Scientist: Which surface of the target, an AlpA family phage regulatory protein from Burkholderiales, does the binder cover?

Colleague: A patch of helix, strand and loop, with hydrophobic side chains bordered by charged ones.

Scientist: The target sequence is MAEKTNVVSIKPAYLDRHSVAAFVSLSVVAMERAVVAGTFPKPRQLTKQRVGWLVRDVEAWCESRPTSSILPVANCGQRAELVGQALQP
The starting minibinder, our first template, is SELMQLLRARRAAAEFMASPDLSVAAGRKVLKEVGKIKALGEQAKSFKRQLNAVENSNLSKKDKEDKTASIVFDMQMAVENRLEELAANQ

Backbone model:
């Protein structure tokens, strides 16, 4: 019948490590390495024993990502090793 | 001093995260530095238990490495949080 109402939902302010990694399409390890390298936002201290990523910080990071002009490379054998780590734009 | 212990532990954690070696044994080397820090004593005990649980689990090698990396990441966050506390008290 009427499926146009979707206004009643609660969105989390914070994401745990698995949720934030999934949200940005990185592996957990890749995301954690990016934090240590200073290229992904640090988590916030929620309690003495818990950290979490503020969604606003993650979204700001998402909005600052550059667009990619990298085209998929032709597979000529010399580029075969890129498949294991390569990210497609 | 506590500051020097914190700086050594942060370096050890950062070196682990930059390394291809994500083994529990490599993680224990970081824990050794964190364990020297009196202010982190309760957290260090928790990190030790977490590494023991990973080592004794039935997880695949890759899953053990991923969990170990997350534990070391948490150690680095605890060290950095303590550094921030010291800076705020100066």
């Amino acid at each position: 019948m009427a499926e146009k109402t979707n206004v009643v939902s609660i969105k989390p302010a914070y994401l745990d490590r698995h949720s934030v990694a999934a949200f940005v399409s990185l592996s957990v390890v890749a995301m954690e390495r990016a934090v240590v390298a200073g290229t992904f936002p640090k988590p916030r201290q929620l309690t003495k024993q818990r950290v979490g990523w503020l969604v606003r910080d993650v979204e700001a990071w998402c909005e600052s990502r550059p667009t990619s002009s990298i085209l998929p490379v032709a597979n000529c054998g010399q580029r075969a090793e890129l498949v294991g780590q390569a990210l497609q734009p | 001093s506590e500051l020097m212990q914190l700086l050594r532990a942060r370096r050890a954690a950062a070196e682990f995260m930059a390394s291809p070696d994500l083994s529990v044994a490599a993680g224990r080397k970081v824990l050794k530095e964190v364990g020297k820090i009196k202010a982190l004593g309760e957290q260090a005990k928790s990190f030790k238990r977490q590494l023991n649980a990973v080592e004794n689990s039935n997880l695949s090698k890759k899953d053990k490495e991923d969990k170990t990396a997350s534990i070391v990441f948490d150690m680095q966050m605890a060290v950095e949080n303590r550094l921030e506390e010291l800076a705020a008290n100066q």

Colleague: Every structure and effect on binding here is a computational prediction, not a measurement.

Scientist: What does p.Gln43Ala/p.Asn81Ser do? Binder Gln43 grazes target Lys48, and Asn81 rests against target Gln45.

Colleague: Predicted binding is essentially unchanged, so the template stays. Neither new residue keeps a steady contact, suggesting that the old ones contribute little here.

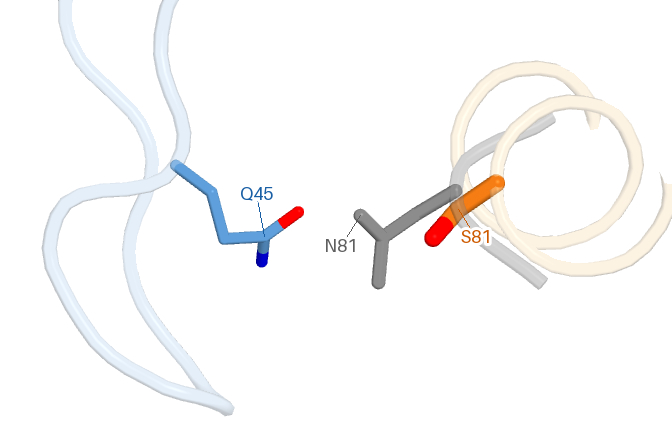
Position 81 with p.Asn81Ser near target Gln45, with the old side chain gray, the new one orange and target residues blue. Here and below, any dashes link polar atoms that lie close in one sampled model; only those that persist from model to model count as bonds in the text.

Scientist: And p.Phe73Lys? Phe73, on binder helix 4, sits against target Glu32, Val35, Val36, Pro43 and Trp53.

Colleague: That is predicted to weaken binding greatly. No reliable bound arrangement emerges, probably because a charged chain suits this largely hydrophobic pocket poorly.

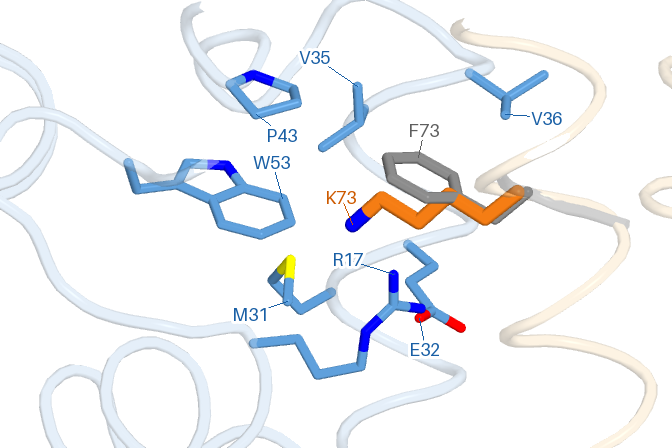
The p.Phe73Lys variant overlaid on the template's pose, near target Glu32, Val35, Val36, Pro43 and Trp53.

Scientist: What about p.Ala14Glu, where the binder's helix 1 only brushes target Val36?

Colleague: It is predicted to bind more tightly and becomes the template. Glu14 lies against Val36, so its longer carbon stem may cover surface that alanine hardly reaches.

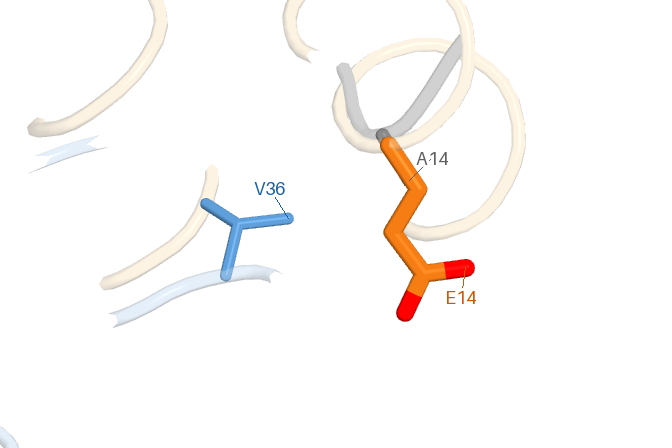
The mutation p.Ala14Glu beside target Val36.

Scientist: Binder Leu22, in a loop, leans on target Arg33. How does p.Leu22Gln fare?

Colleague: It is predicted to bind far more weakly. Gln22 scarcely reaches Arg33, and binder Ser19 loses its backbone hydrogen bond with that arginine. Leucine probably steadies the loop against the arginine's nonpolar stem.

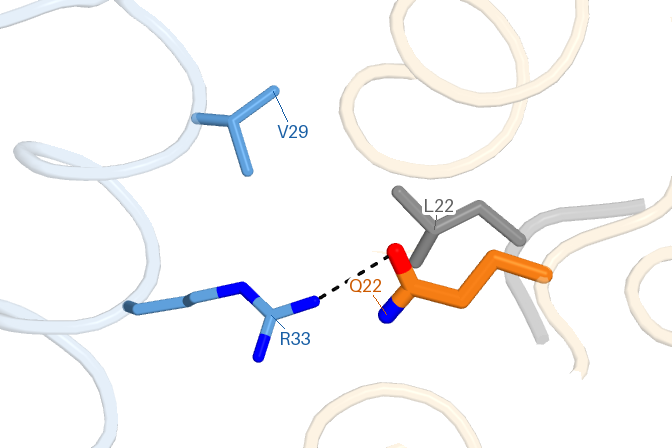
The mutation p.Leu22Gln with target Val29 and Arg33.

Scientist: And p.Glu84Gln, where binder helix 4 lightly touches target Lys42?

Colleague: Predicted binding hardly moves, and the template stands. Gln84 has no stable contact, so the charge here seems dispensable.

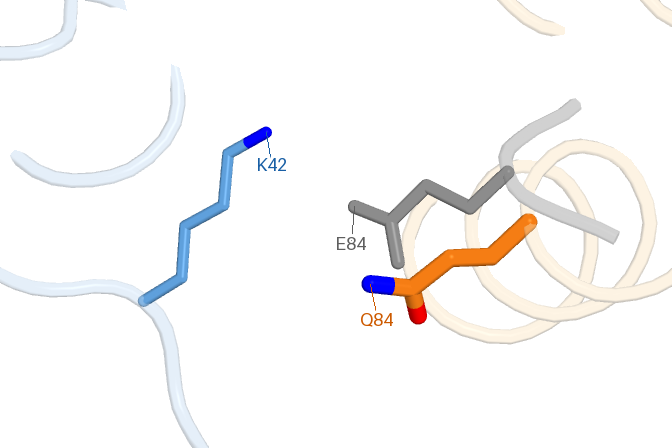
The mutation p.Glu84Gln near target Lys42.

Scientist: Consider p.Pro20Glu/p.Ser70Gly. Binder Pro20 skims target Arg33, while Ser70 hydrogen-bonds to target Arg17 and Glu32.

Colleague: The pair is predicted to weaken binding. Glu20 still skims Arg33, and Gly70 keeps only a backbone hydrogen bond with Arg17. Binder Ala69 settles against target Val29, while binder Met17 leaves Glu32. Losing the hydroxyl plausibly matters, but the two mutations cannot be separated.

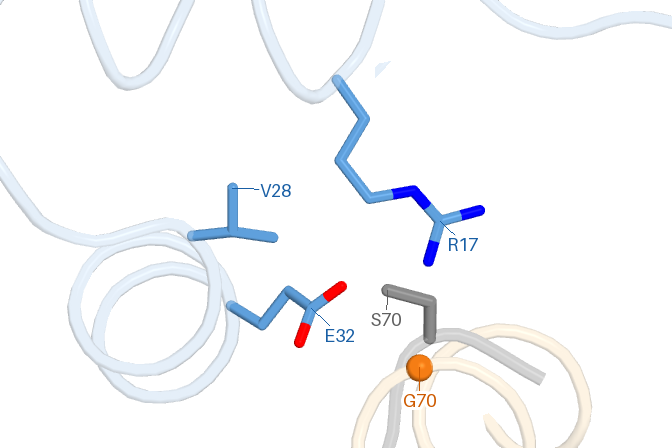
The mutation p.Ser70Gly with target Arg17, Val28 and Glu32.

Scientist: How about p.Phe73Glu/p.Glu80His? Binder Phe73 fills its pocket, and Glu80 forms a salt bridge with target Lys42.

Colleague: Much weaker binding is predicted, with no dependable placement of the binder. A charge in the pocket is again a likely problem, though losing the salt bridge could contribute.

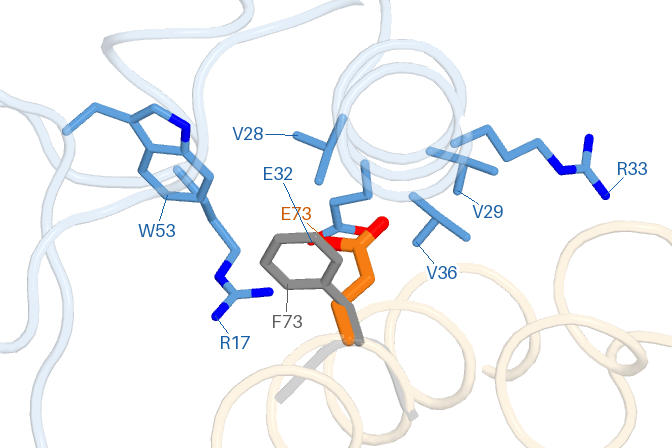
The variant carrying p.Phe73Glu overlaid on the template's pose, near target Glu32, Val36 and Trp53.

Scientist: In p.Ala69Asp/p.Glu84Val, binder Ala69 starts out grazing target Val29 and Glu32, and Glu84 grazing Lys42. What happens?

Colleague: Together they are predicted to weaken binding sharply, leaving the pose uncertain. Aspartate may be crowded and repelled by Glu32, but valine's share is unknown.

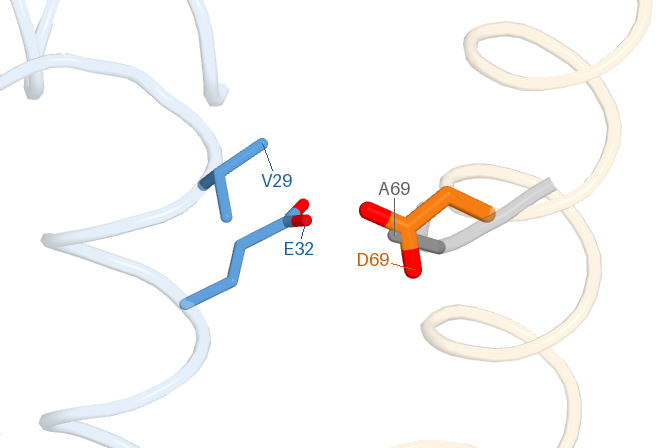
The mutation p.Ala69Asp beside target Val29 and Glu32.

Scientist: What of p.Leu22Ala, at the binder leucine resting on target Arg33?

Colleague: This variant is predicted to bind much more weakly. Ala22 has no lasting contact. Binder Met77 gains target Val35, but Glu14 loses its packing on Val36, and Met17 on Glu32 and Arg33. Leucine's bulk apparently helps seat helix 1.

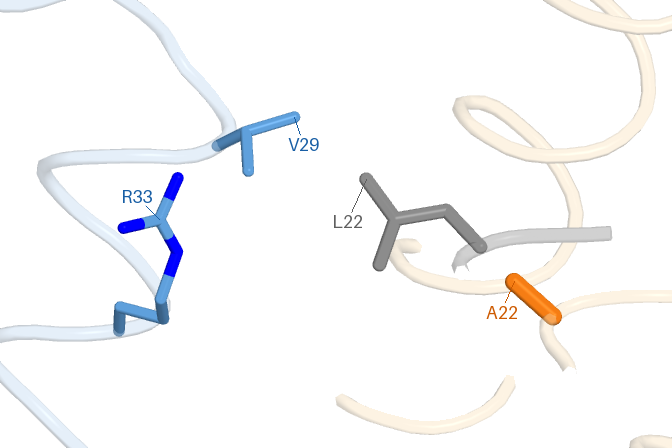
The mutation p.Leu22Ala with target Val29 and Arg33.

Scientist: And p.Ala39Tyr/p.Asn81Phe? Binder Ala39, in a loop, has no steady contact, and Asn81 only brushes target Gln45 in this template.

Colleague: The combination is predicted to strengthen binding and is carried forward as the template. Phe81 lies against Gln45 and Val51 on the target's strands, Tyr39 grazes target Lys48, and binder Gln43 gains a hydrogen bond to the Lys48 backbone. The Phe81 ring may cover exposed nonpolar surface, although this trial cannot assign the credit.

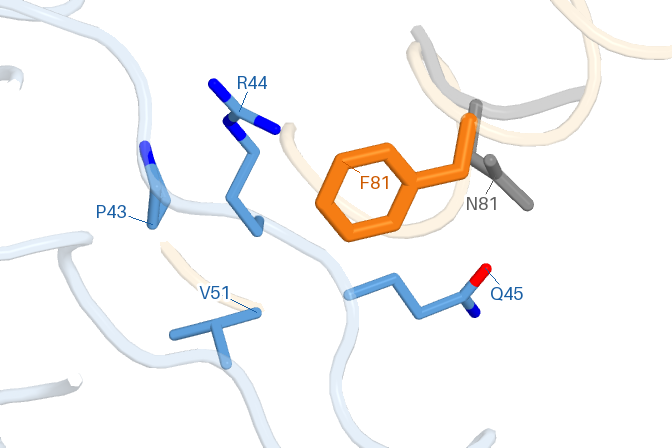
The mutation p.Asn81Phe with target Pro43, Arg44, Gln45 and Val51.

Scientist: Take p.Glu80Gln/p.Phe81Thr, where binder Glu80 pairs with target Lys42 and Phe81 covers Gln45 and Val51.

Colleague: It is predicted to bind more weakly. Gln80 merely brushes Lys42, and Thr81 hardly reaches Gln45. The lost salt bridge, the lost ring or both could be responsible.

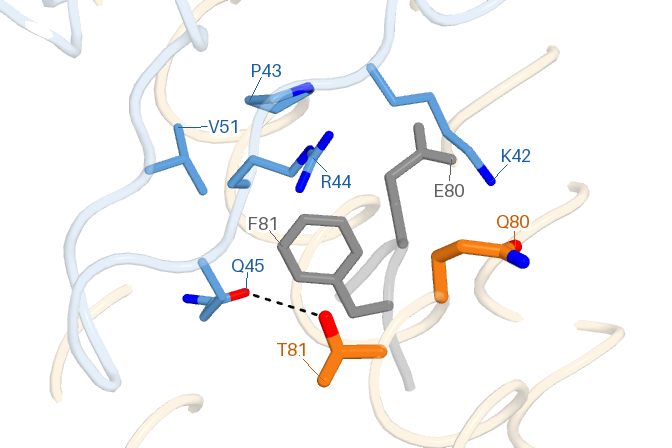
The mutations p.Glu80Gln/p.Phe81Thr with target Lys42, Gln45 and Val51.

Scientist: What does p.Tyr39Lys do to the binder's light touch on target Lys48?

Colleague: Binding is predicted to stay about level, so the template keeps tyrosine. Lys39 makes no steady contact. Tyrosine thus looks unnecessary, which points to Phe81 as the likelier source of the earlier gain.

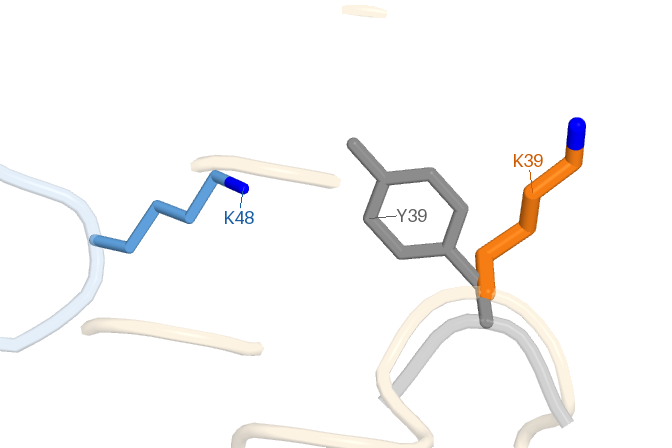
The mutation p.Tyr39Lys near target Lys48.

Scientist: And p.Leu22His/p.Asp74Phe? Binder Leu22 sits on target Arg33, and Asp74 makes a salt bridge with target Arg17.

Colleague: They are predicted to weaken binding severely, and no trustworthy pose results. Phenylalanine cannot form that salt bridge, but the other Leu22 replacements are costly alone, so Asp74's importance remains unclear.

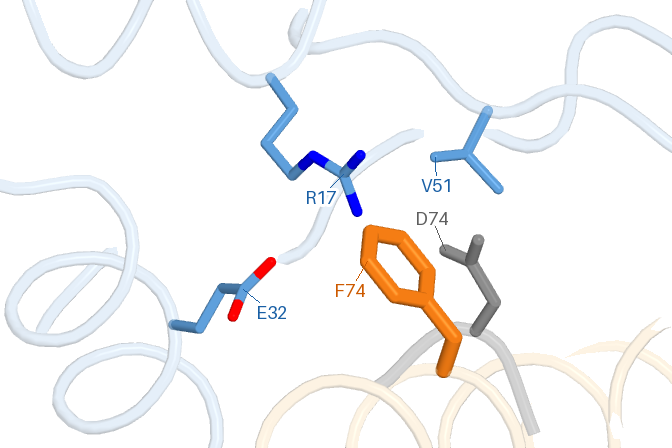
The mutation p.Asp74Phe with target Arg17, Glu32 and Val51.

Scientist: How does p.Ala69Ile fare, given that this binder alanine just skims target Val29 and Glu32?

Colleague: Weaker binding is predicted. Ile69 presses against Val29 and Arg33, but binder Met17 loses its packing on Glu32 and Arg33, and Ser19 its hydrogen bond with Arg33. Extra bulk seems to displace the neighbours' contacts.

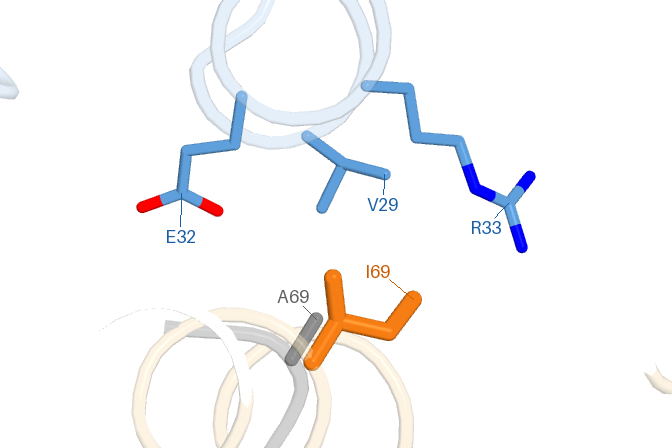
The mutation p.Ala69Ile with target Val29, Glu32 and Arg33.

Scientist: What about p.Ser70Lys, at the binder serine linking target Arg17 and Glu32?

Colleague: That variant is predicted to bind far more weakly. Binder Ala69 gains packing on target Val29, and Lys70 still lies against Arg17, but the serine's hydrogen bonds are gone and positive charges sit close together. The site probably prefers a small, neutral hydrogen-bonding group.

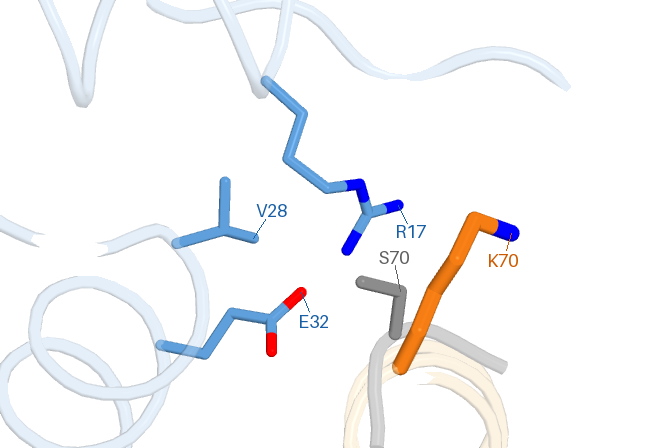
The mutation p.Ser70Lys with target Arg17, Val28 and Glu32.

Scientist: And p.Phe73Tyr, at the binder ring nestled among target Glu32, Val35, Val36, Pro43 and Trp53?

Colleague: It is predicted to weaken binding markedly. Tyr73 loses Pro43 but keeps the rest. Binder Ala69 gains Val29, yet Ser70 lets go of target Arg17, and Gln43 loses its bond to Lys48. The pocket seemingly cannot take even a hydroxyl without shifting the binder.

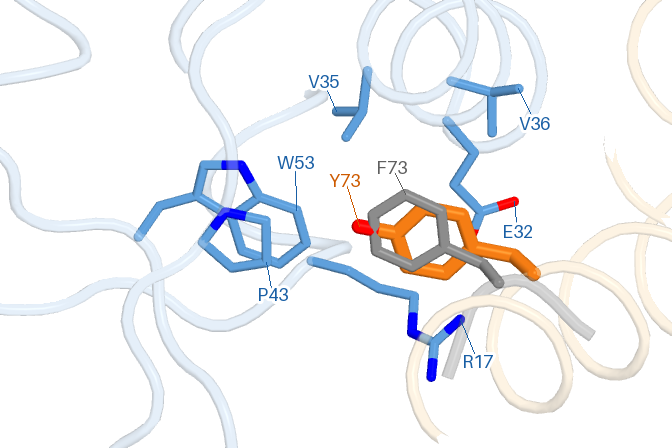
The mutation p.Phe73Tyr with target Arg17, Glu32, Val35, Val36, Pro43 and Trp53.

Scientist: Which design comes out best overall?

Colleague: The one carrying p.Ala14Glu/p.Ala39Tyr/p.Asn81Phe, which has a confidently modelled interface and is predicted to bind more tightly than the start.

Its sequence is SELMQLLRARRAAEEFMASPDLSVAAGRKVLKEVGKIKYLGEQAKSFKRQLNAVENSNLSKKDKEDKTASIVFDMQMAVEFRLEELAANQ

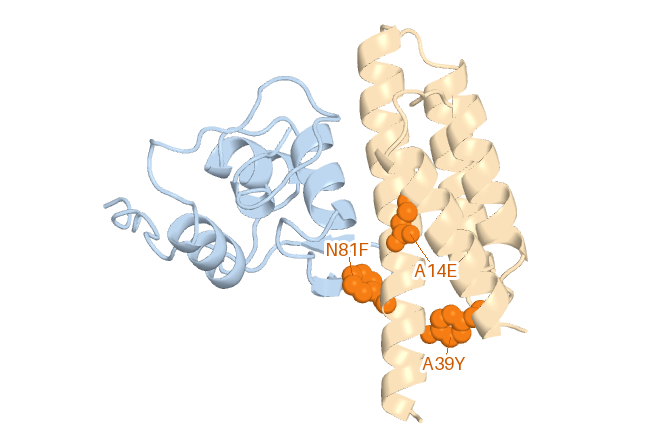
The whole final complex, with the target pale blue, the binder pale orange and side chains that differ from the start as orange spheres.

Scientist: So what does this target want from a binder?

Colleague: The predictions favor phenylalanine at binder position 73 in the pocket by target Trp53, leucine at 22 against target Arg33, and serine at 70 between target Arg17 and Glu32. They also favor glutamate at 14 reaching target Val36, and probably an aromatic ring at 81 over target Gln45 and Val51.

Binder Met17, Ser19, Asp66, Gln76 and Met77 add contacts but are untested. Asp74 pairs with target Arg17 and Glu80 with target Lys42, though neither is tested alone. Glu84 also pairs with Lys42 in the final model, but tolerates glutamine in an earlier template, and position 39 looks permissive.

The predictions argue against charge or a hydroxyl at 73, a smaller or more polar residue at 22, positive charge at 70, and bulk at 69, where new contacts appear to come at the expense of existing ones.